# Designing a minibinder against isopentenyl-diphosphate Delta-isomerase

A surface that mixes charged side chains, exposed loop backbone and nonpolar patches requires a binder to bury hydrophobic groups without stranding polar ones. This site on an actinomycete isopentenyl-diphosphate Delta-isomerase posed that problem for a 93-residue minibinder. All structures and binding effects described here were predicted, not measured.

Target sequence: MTRFSVVPSSYVYLRRGRAVLLQLRQNTGYMDGCWAAGAAGHVERGETAVDAAIREVREELGLSLAPASLTPVAVMQRTAGTDDPIEQRVDWFFVCDEWEGEPEILEPRKCAELAWFDLDALPDRLPAYEREALGALRAGAGATLLAHGF

Starting binder: GLEEFLKEFLEIYEENRAQDGFTPEGKKPKEAYRKYLKKIAESKNEEEIKKNLEEMIKHFEKLKKKGGIKDEDFQIIMASIENLQKLIEEFLQ

Predicted structure:
């Protein structure tokens, strides 16, 4: 029997005033047709969660962020209530208030649209766990620990 | 064509790939959703694909009407169905 493990991921919310940049997913097999963080992805071997956040923002939005520009919002342990290994997750959520340039859709096959949403008016088609993370960001309590689906 | 659709569908919607983001109460709807995706993957022709999609839509709309699915989970499923309809349009129409 192998040890219990989790799939680590990083999520980045670019923020402008009270609004965050979200992407509309398509053709990924995961939350397609829903809004999601402006950039996100699995932490890969040899990366920290911050490294993954920077890489994903570069790959998906075309922006190069300094580590110091990423502010932790939350770390979330989550599950979908099944034994499926892919559903056992630890997510790092970051907010970024400062960047150079304009975010671009660099993976248009997988991202249909970028749009800004006020934290008080988030879209209906948003995963529940991201709504919870954005709720923590909205509350402004500093970095917090969250659990979802237990 | 059918062959191109199924190739793209399988790459996007691998049957063993988890679909998370559901609420904790969405476990049964998610299981049903996975079963419909498997039926589509096993379809032999365009007519079967469209019929299985129609059945999937009817199932979840009925479940919504009788309160068997939270709005959040329903929206996730309907958004995924809309993505699949676009894929069908791209390759089968």
């Amino acid at each position: 029997m192998t040890r219990f493990s989790v799939v680590p991921s990083s999520y980045v919310y670019l923020r402008r005033g009270r609004a965050v940049l979200l992407q509309l997913r398509q053709n990924t097999g995961y939350m397609d047709g829903c809004w999601a963080a402006g950039a996100a992805g699995h932490v890969e071997r040899g990366e920290t969660a911050v490294d993954a956040a920077i890489r994903e923002v570069r790959e998906e939005l075309g922006l190069s962020l300094a580590p110091a520009s990423l502010t932790p919002v939350a770390v979330m342990q989550r599950t979908a209530g099944t034994d499926d290994p892919i559903e056992q997750r630890v997510d790092w959520f970051f907010v970024c208030d400062e960047w150079e340039g304009e975010p671009e859709i660099l993976e248009p096959r997988k991202c249909a649209e970028l749009a800004w949403f006020d934290l008080d008016a988030l879209p209906d088609r948003l995963p529940a766990y991201e709504r919870e993370a954005l709720g923590a960001l909205r509350a402004g309590a500093g970095a917090t620990l969250l659990a979802h689906g237990f | 064509g059918l062959e191109e659709f199924l190739k793209e569908f399988l790459e996007i919607y691998e049957e063993n790939r988890a679909q998370d983001g559901f609420t904790p109460e969405g476990k049964k709807p998610k299981e049903a959703y996975r079963k419909y995706l498997k039926k589509i993957a096993e379809s032999k022709n365009e007519e079967e694909i469209k019929k299985n999609l129609e059945e999937m839509i009817k199932h979840f709309e009925k479940l919504k009407k009788k309160g068997g699915i939270k709005d959040e989970d329903f929206q996730i499923i309907m958004a995924s169905i809309e993505n699949l309809q676009k894929l069908i349009e791209e390759f089968l129409q």

The starting binder met the target mainly through helix 1, the following loop and helix 4. Each variant was made from the template, meaning the best design so far. Residues belong to the binder unless assigned to the target.

(1) The mutant combining Gly21 to Asn and Glu82 to Tyr was predicted to bind far less avidly than the template. Gly21, in the loop, had made a backbone hydrogen bond with target Ala128, and Glu82, in helix 4, a salt bridge with target Arg125. The variant could not be placed reliably, and neither swap could be blamed alone.

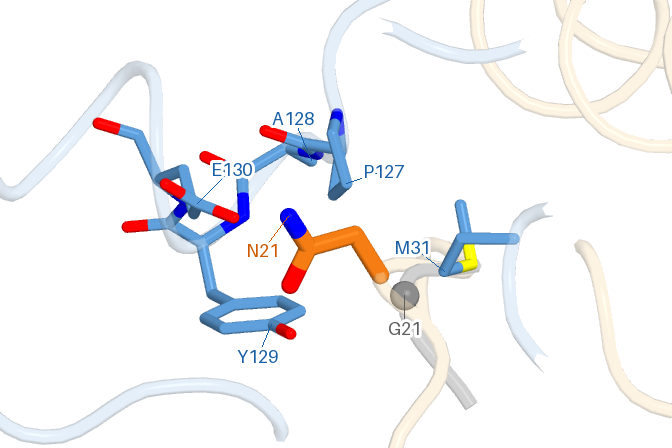
Gly21 to Asn is overlaid on the earlier pose, with the old residue gray, the new orange and target residues, including Ala128 and Tyr129, blue. These views use one predicted model apiece and draw its polar contacts as dashes; a bond that most other predictions lack is treated as absent in the text.

(2) The Pro24 to Val variant was expected to bind much less avidly than the template. This loop proline had only grazed target Gly149, yet valine left no dependable binding mode. Proline may have mattered by shaping the loop.

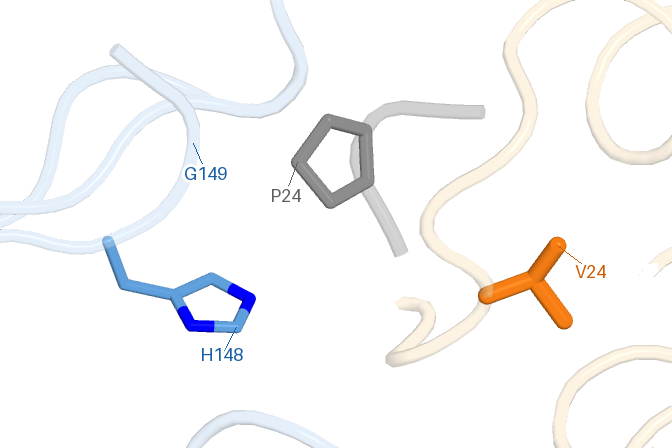
Pro24 to Val is overlaid on the earlier pose near target His148 and Gly149.

(3) Calculations indicated that Ser80 to Met with Asn83 to Tyr favored complex formation. In helix 4, position 80 traded a backbone hydrogen bond with target Asp32 for packing against target Met31. Tyr83 preserved the asparagine's contacts with target Asn27 and Asp32 and also reached target Gln26 and Gly33. The larger side chains probably buried more surface, and both entered the template.

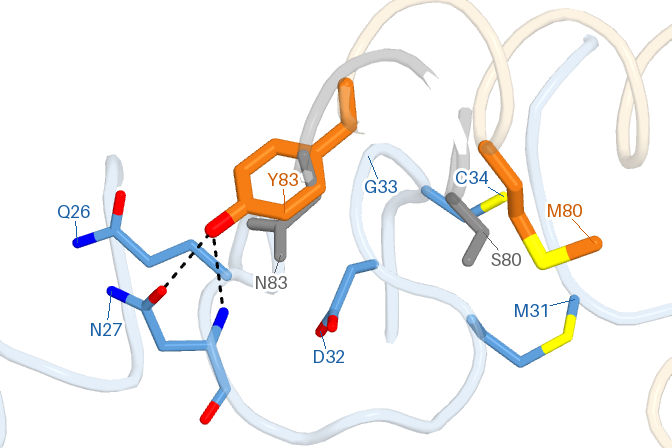
Ser80 to Met and Asn83 to Tyr appear with target Gln26, Asn27, Met31 and Asp32.

(4) Predicted binding with Met80 to Tyr worsened sharply. Methionine had rested against target Met31, whereas tyrosine yielded no credible complex. A rigid ring presumably could not fit where a flexible chain had.

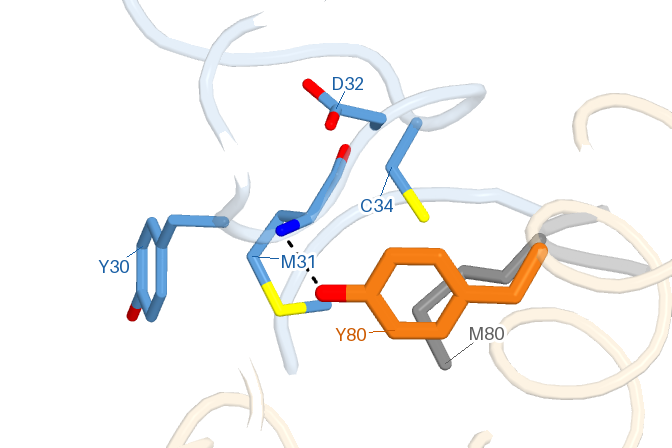
Met80 to Tyr appears with target Tyr30, Met31, Asp32 and Cys34.

(5) The binder carrying Gln75 to Arg greatly underperformed the template in modelled binding. Gln75, in helix 4, had lain against target Asp124. Although arginine can pair with aspartate, no reliable arrangement emerged, perhaps because of its bulk or repulsion from target Arg125.

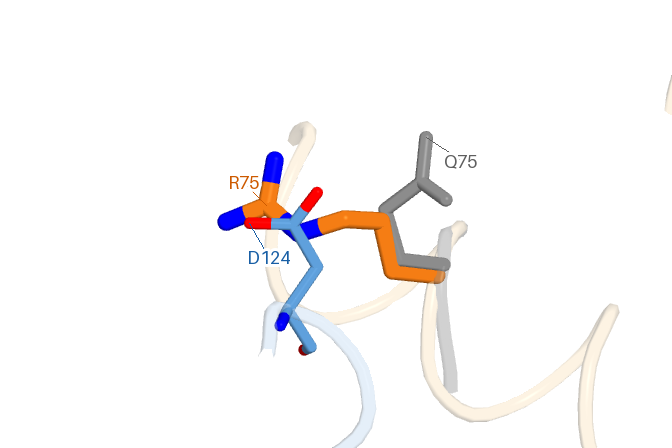
Gln75 to Arg is overlaid on the earlier pose beside target Asp124.

(6) The Asp20 to Pro mutant was expected to bind far less avidly. This loop aspartate had formed a hydrogen bond with target Tyr30 and a salt bridge with target Arg78, while proline merely leaned on that tyrosine. The backbone bond from Phe22 to target His148 also vanished, suggesting that proline distorted the loop.

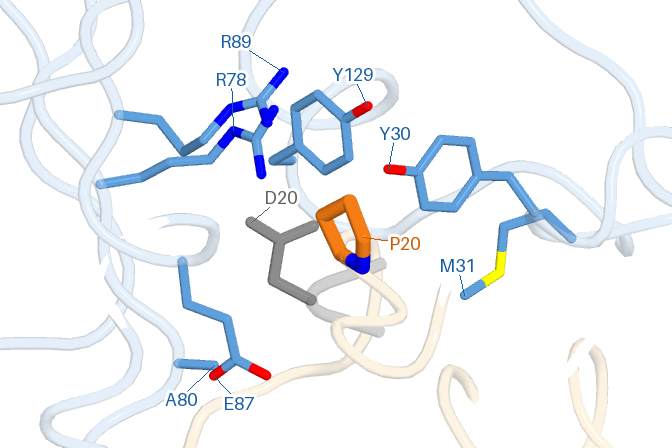
Asp20 to Pro appears with target Tyr30, Arg78 and Ala80.

(7) The Ile12 to Lys variant was predicted to bind more avidly, and became the template. Isoleucine, in helix 1, had only brushed target Thr28 and Gly29. Lysine packed against both and hydrogen-bonded to the backbone and side chain of target Asn27, so a long chain with a donor at its tip apparently suited this loop. Arg17 also gained a salt bridge with target Glu87.

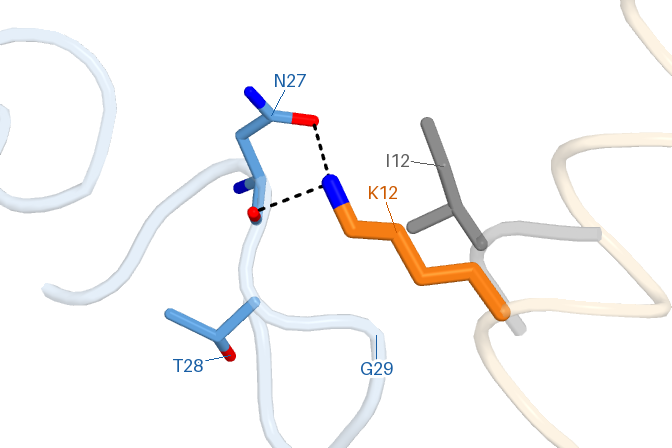
Ile12 to Lys appears with target Asn27, Thr28 and Gly29.

(8) Calculations indicated that Lys12 to Asn with Gln19 to Val disfavored complex formation. The shorter Asn12 lost the bonds to target Asn27. Val19, at the end of helix 1, still touched target Tyr30 but could not replace glutamine's hydrogen bond to target Arg25. Either loss might have been responsible.

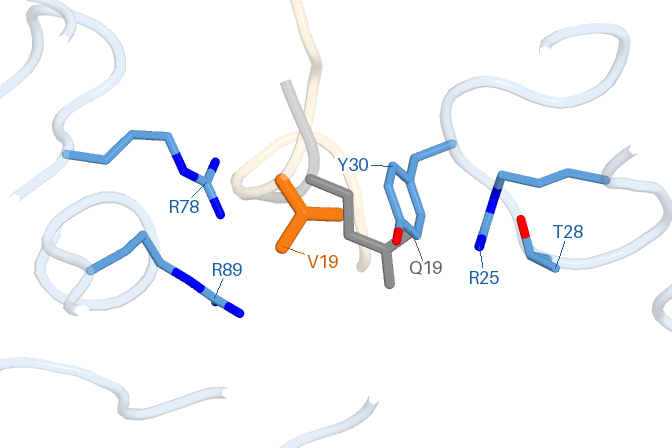
Gln19 to Val appears with target Arg25, Tyr30 and Arg78.

(9) Computed binding with Lys30 to Ile worsened. Lys30, in helix 2, had only skimmed target Tyr30, Ala80 and Glu87, and isoleucine made no lasting contact. Such faint contacts explained little, although a positive charge near the glutamate may have helped.

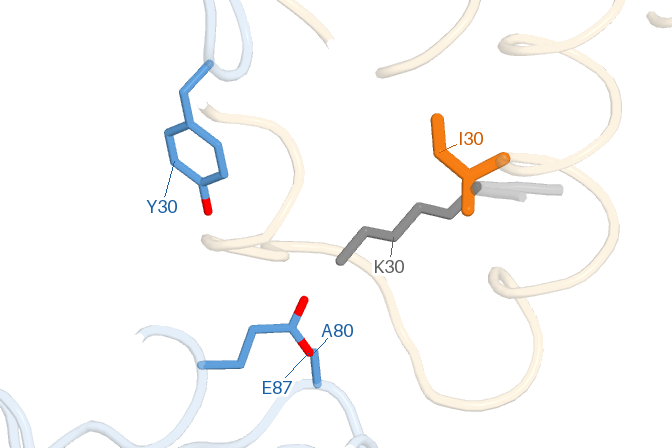
Lys30 to Ile appears with target Tyr30, Ala80 and Glu87.

(10) The binder carrying Thr23 to Pro fell far short of the template in predicted binding. Threonine, in the loop, had lightly touched target Ala128 and His148. Proline made a backbone hydrogen bond to target Tyr30 and met target Met31 and Tyr129, but the binder shifted and Lys12 lost its bond to target Asn27. The new contacts apparently did not repay the displacement.

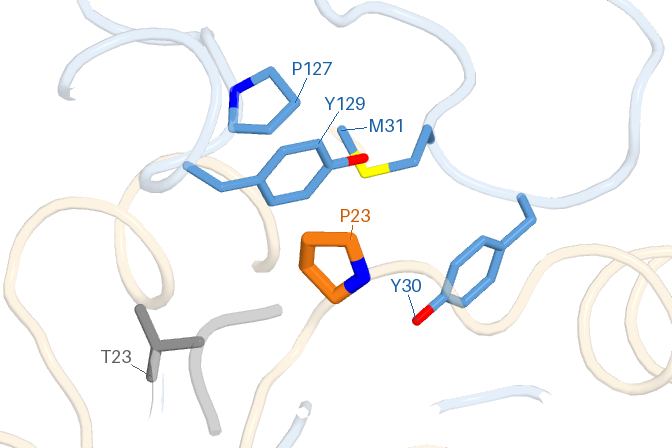
Thr23 to Pro appears near target Tyr30, Met31 and Tyr129, with the old binder overlaid on the new pose.

(11) The mutant combining Thr23 to Pro and Leu87 to Lys was expected to bind less avidly than the template. Pro23 scarcely reached target Met31, and Lys87, in helix 4, grazed target Asn27 where leucine had made no stable contact. The binder shifted again, breaking the bond from Lys12 to target Asn27, which pointed to proline as the likelier cause.

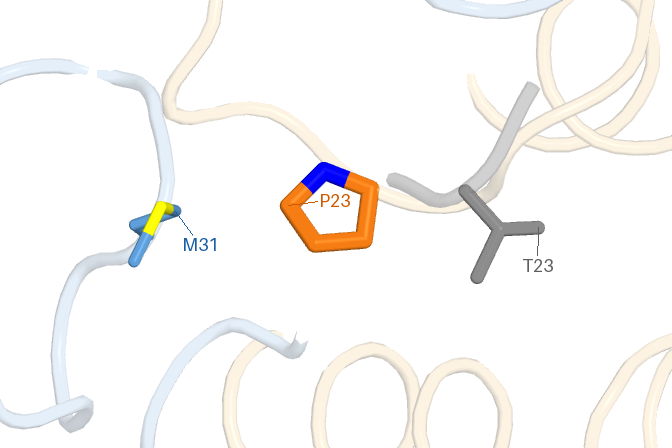
Thr23 to Pro appears near target Met31, with the old binder overlaid on the new pose.

(12) The Arg17 to Val variant was predicted to bind less avidly. Arginine, in helix 1, had lain against target Tyr30 and formed salt bridges with target Asp84 and Glu87. Valine kept none of these contacts, suggesting that this template benefited from reaching the acidic patch.

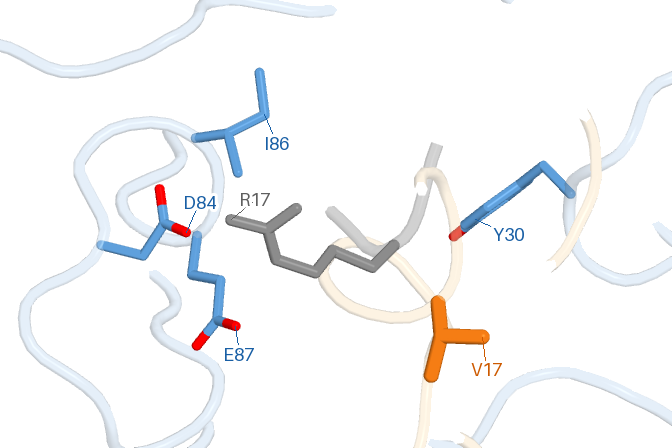
Arg17 to Val appears with target Tyr30, Asp84 and Glu87.

(13) Calculations indicated that Lys12 to Arg with Tyr13 to Arg was roughly neutral toward complex formation. Arg12 retained only the bond to the backbone of target Asn27. Its helix 1 neighbor Arg13 gave up packing against target Tyr30 but gained a salt bridge with target Asp32. Gains and losses may have cancelled, and the template stayed unchanged.

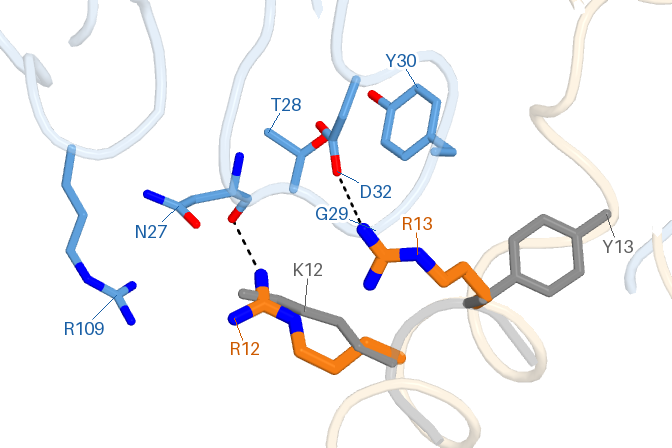
Lys12 to Arg and Tyr13 to Arg appear with target Asn27, Gly29, Tyr30 and Asp32.

(14) Modelled binding with Tyr83 to Thr worsened. Threonine stayed against target Asp32 and bonded to its backbone, but lost tyrosine's contacts with target Gln26 and Asn27. The reach of the ring and its hydroxyl therefore seemed useful.

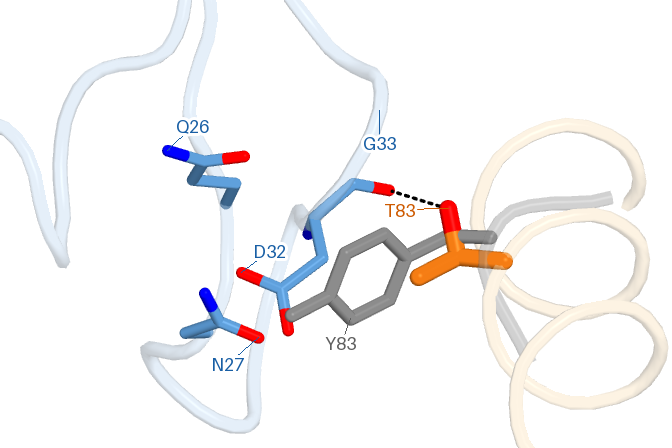
Tyr83 to Thr appears with target Gln26, Asn27 and Asp32.

(15) The binder carrying Ile76 to Leu outperformed the template in predicted binding and replaced it. From helix 4, isoleucine had contacted target Met31 and Cys34. Leucine kept both and extended to target Arg125, Leu126 and Pro127. Because the two side chains are isomers, the gain probably came from shape, with leucine branching farther from the backbone.

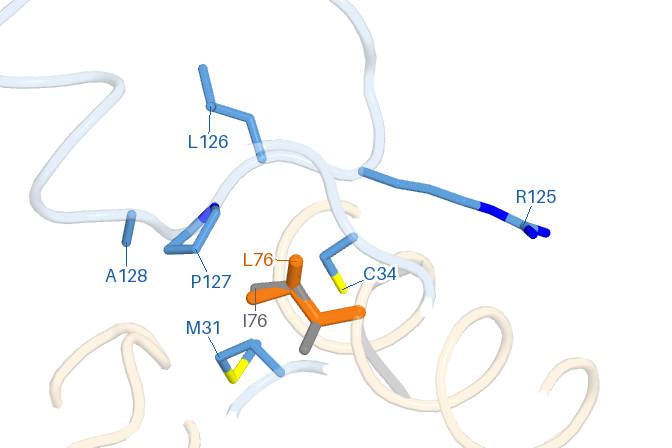
Ile76 to Leu appears with target Met31, Cys34, Arg125, Leu126 and Pro127.

(16) The mutant combining Phe9 to Tyr and Asp20 to Asn was expected to bind more avidly, and both swaps were kept. Phe9, in helix 1, had made no persistent contact, whereas Tyr9 rested on target Gly29 and hydrogen-bonded to target Asp32. Asp20 by now only grazed target Tyr30, Met31 and Arg78, and Asn20 settled against target Ala80. The added hydroxyl plausibly helped, but neither swap was tested alone.

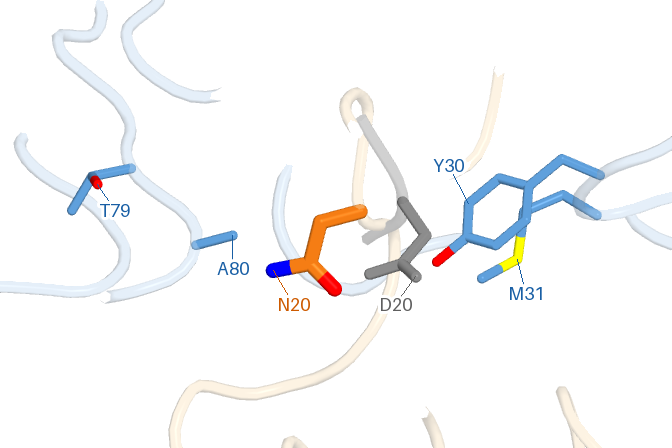
Asp20 to Asn appears with target Tyr30, Met31 and Ala80.

(17) The Arg17 to Val variant, made on this newer template, was predicted to bind about as well as its parent and was not retained. Valine lost the salt bridge to target Glu87 and most contact with target Tyr30, while the Gly21 backbone gained a bond to that tyrosine. Arginine had no longer been paired with target Asp84, which may explain why its removal cost less than in variant 12.

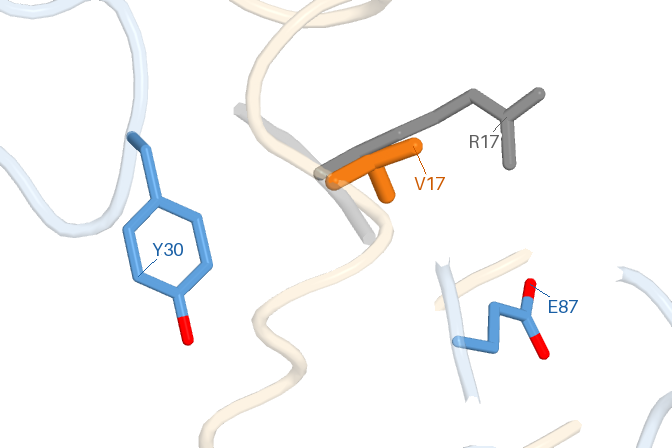
Arg17 to Val appears with target Tyr30 and Glu87.

The best design was variant 16, predicted to bind far better than the start and with a confidently modelled interface. It carried Phe9 to Tyr, Ile12 to Lys, Asp20 to Asn, Ile76 to Leu, Ser80 to Met and Asn83 to Tyr.

Final binder: GLEEFLKEYLEKYEENRAQNGFTPEGKKPKEAYRKYLKKIAESKNEEEIKKNLEEMIKHFEKLKKKGGIKDEDFQLIMAMIEYLQKLIEEFLQ

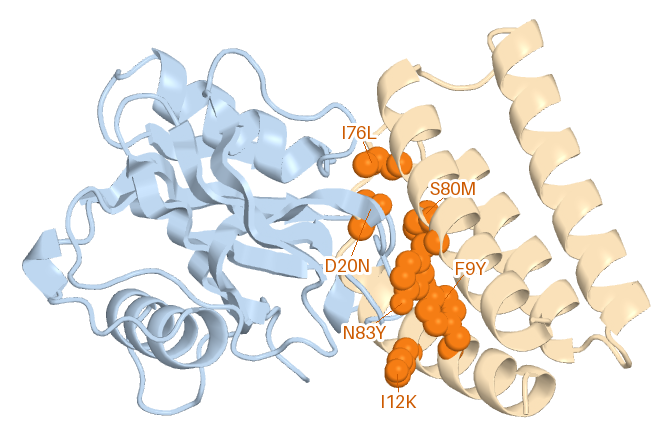
The final complex shows the target in pale blue and the binder in pale orange, with side chains changed from the start as orange spheres.

The predictions favored a binder that engaged the target's Gln26 to Cys34 segment from both helix 1 and helix 4. The polar groups there suited far-reaching hydrogen-bond donors: lysine at binder position 12, tyrosine at 83 and, less certainly, tyrosine at 9. The nonpolar patch around target Met31 suited leucine at 76 and flexible methionine at 80. Near target Glu87, Lys30 was preferred to isoleucine, while the value of Arg17 depended on the template.

The predictions also favored preserving Gly21, Thr23 and Pro24 in the loop whose backbone bonded to target Ala128 and His148, although Gly21 was changed only together with Glu82, the partner of target Arg125. They argued against proline at 20 or 23, arginine at 75, tyrosine at 80 and threonine at 83.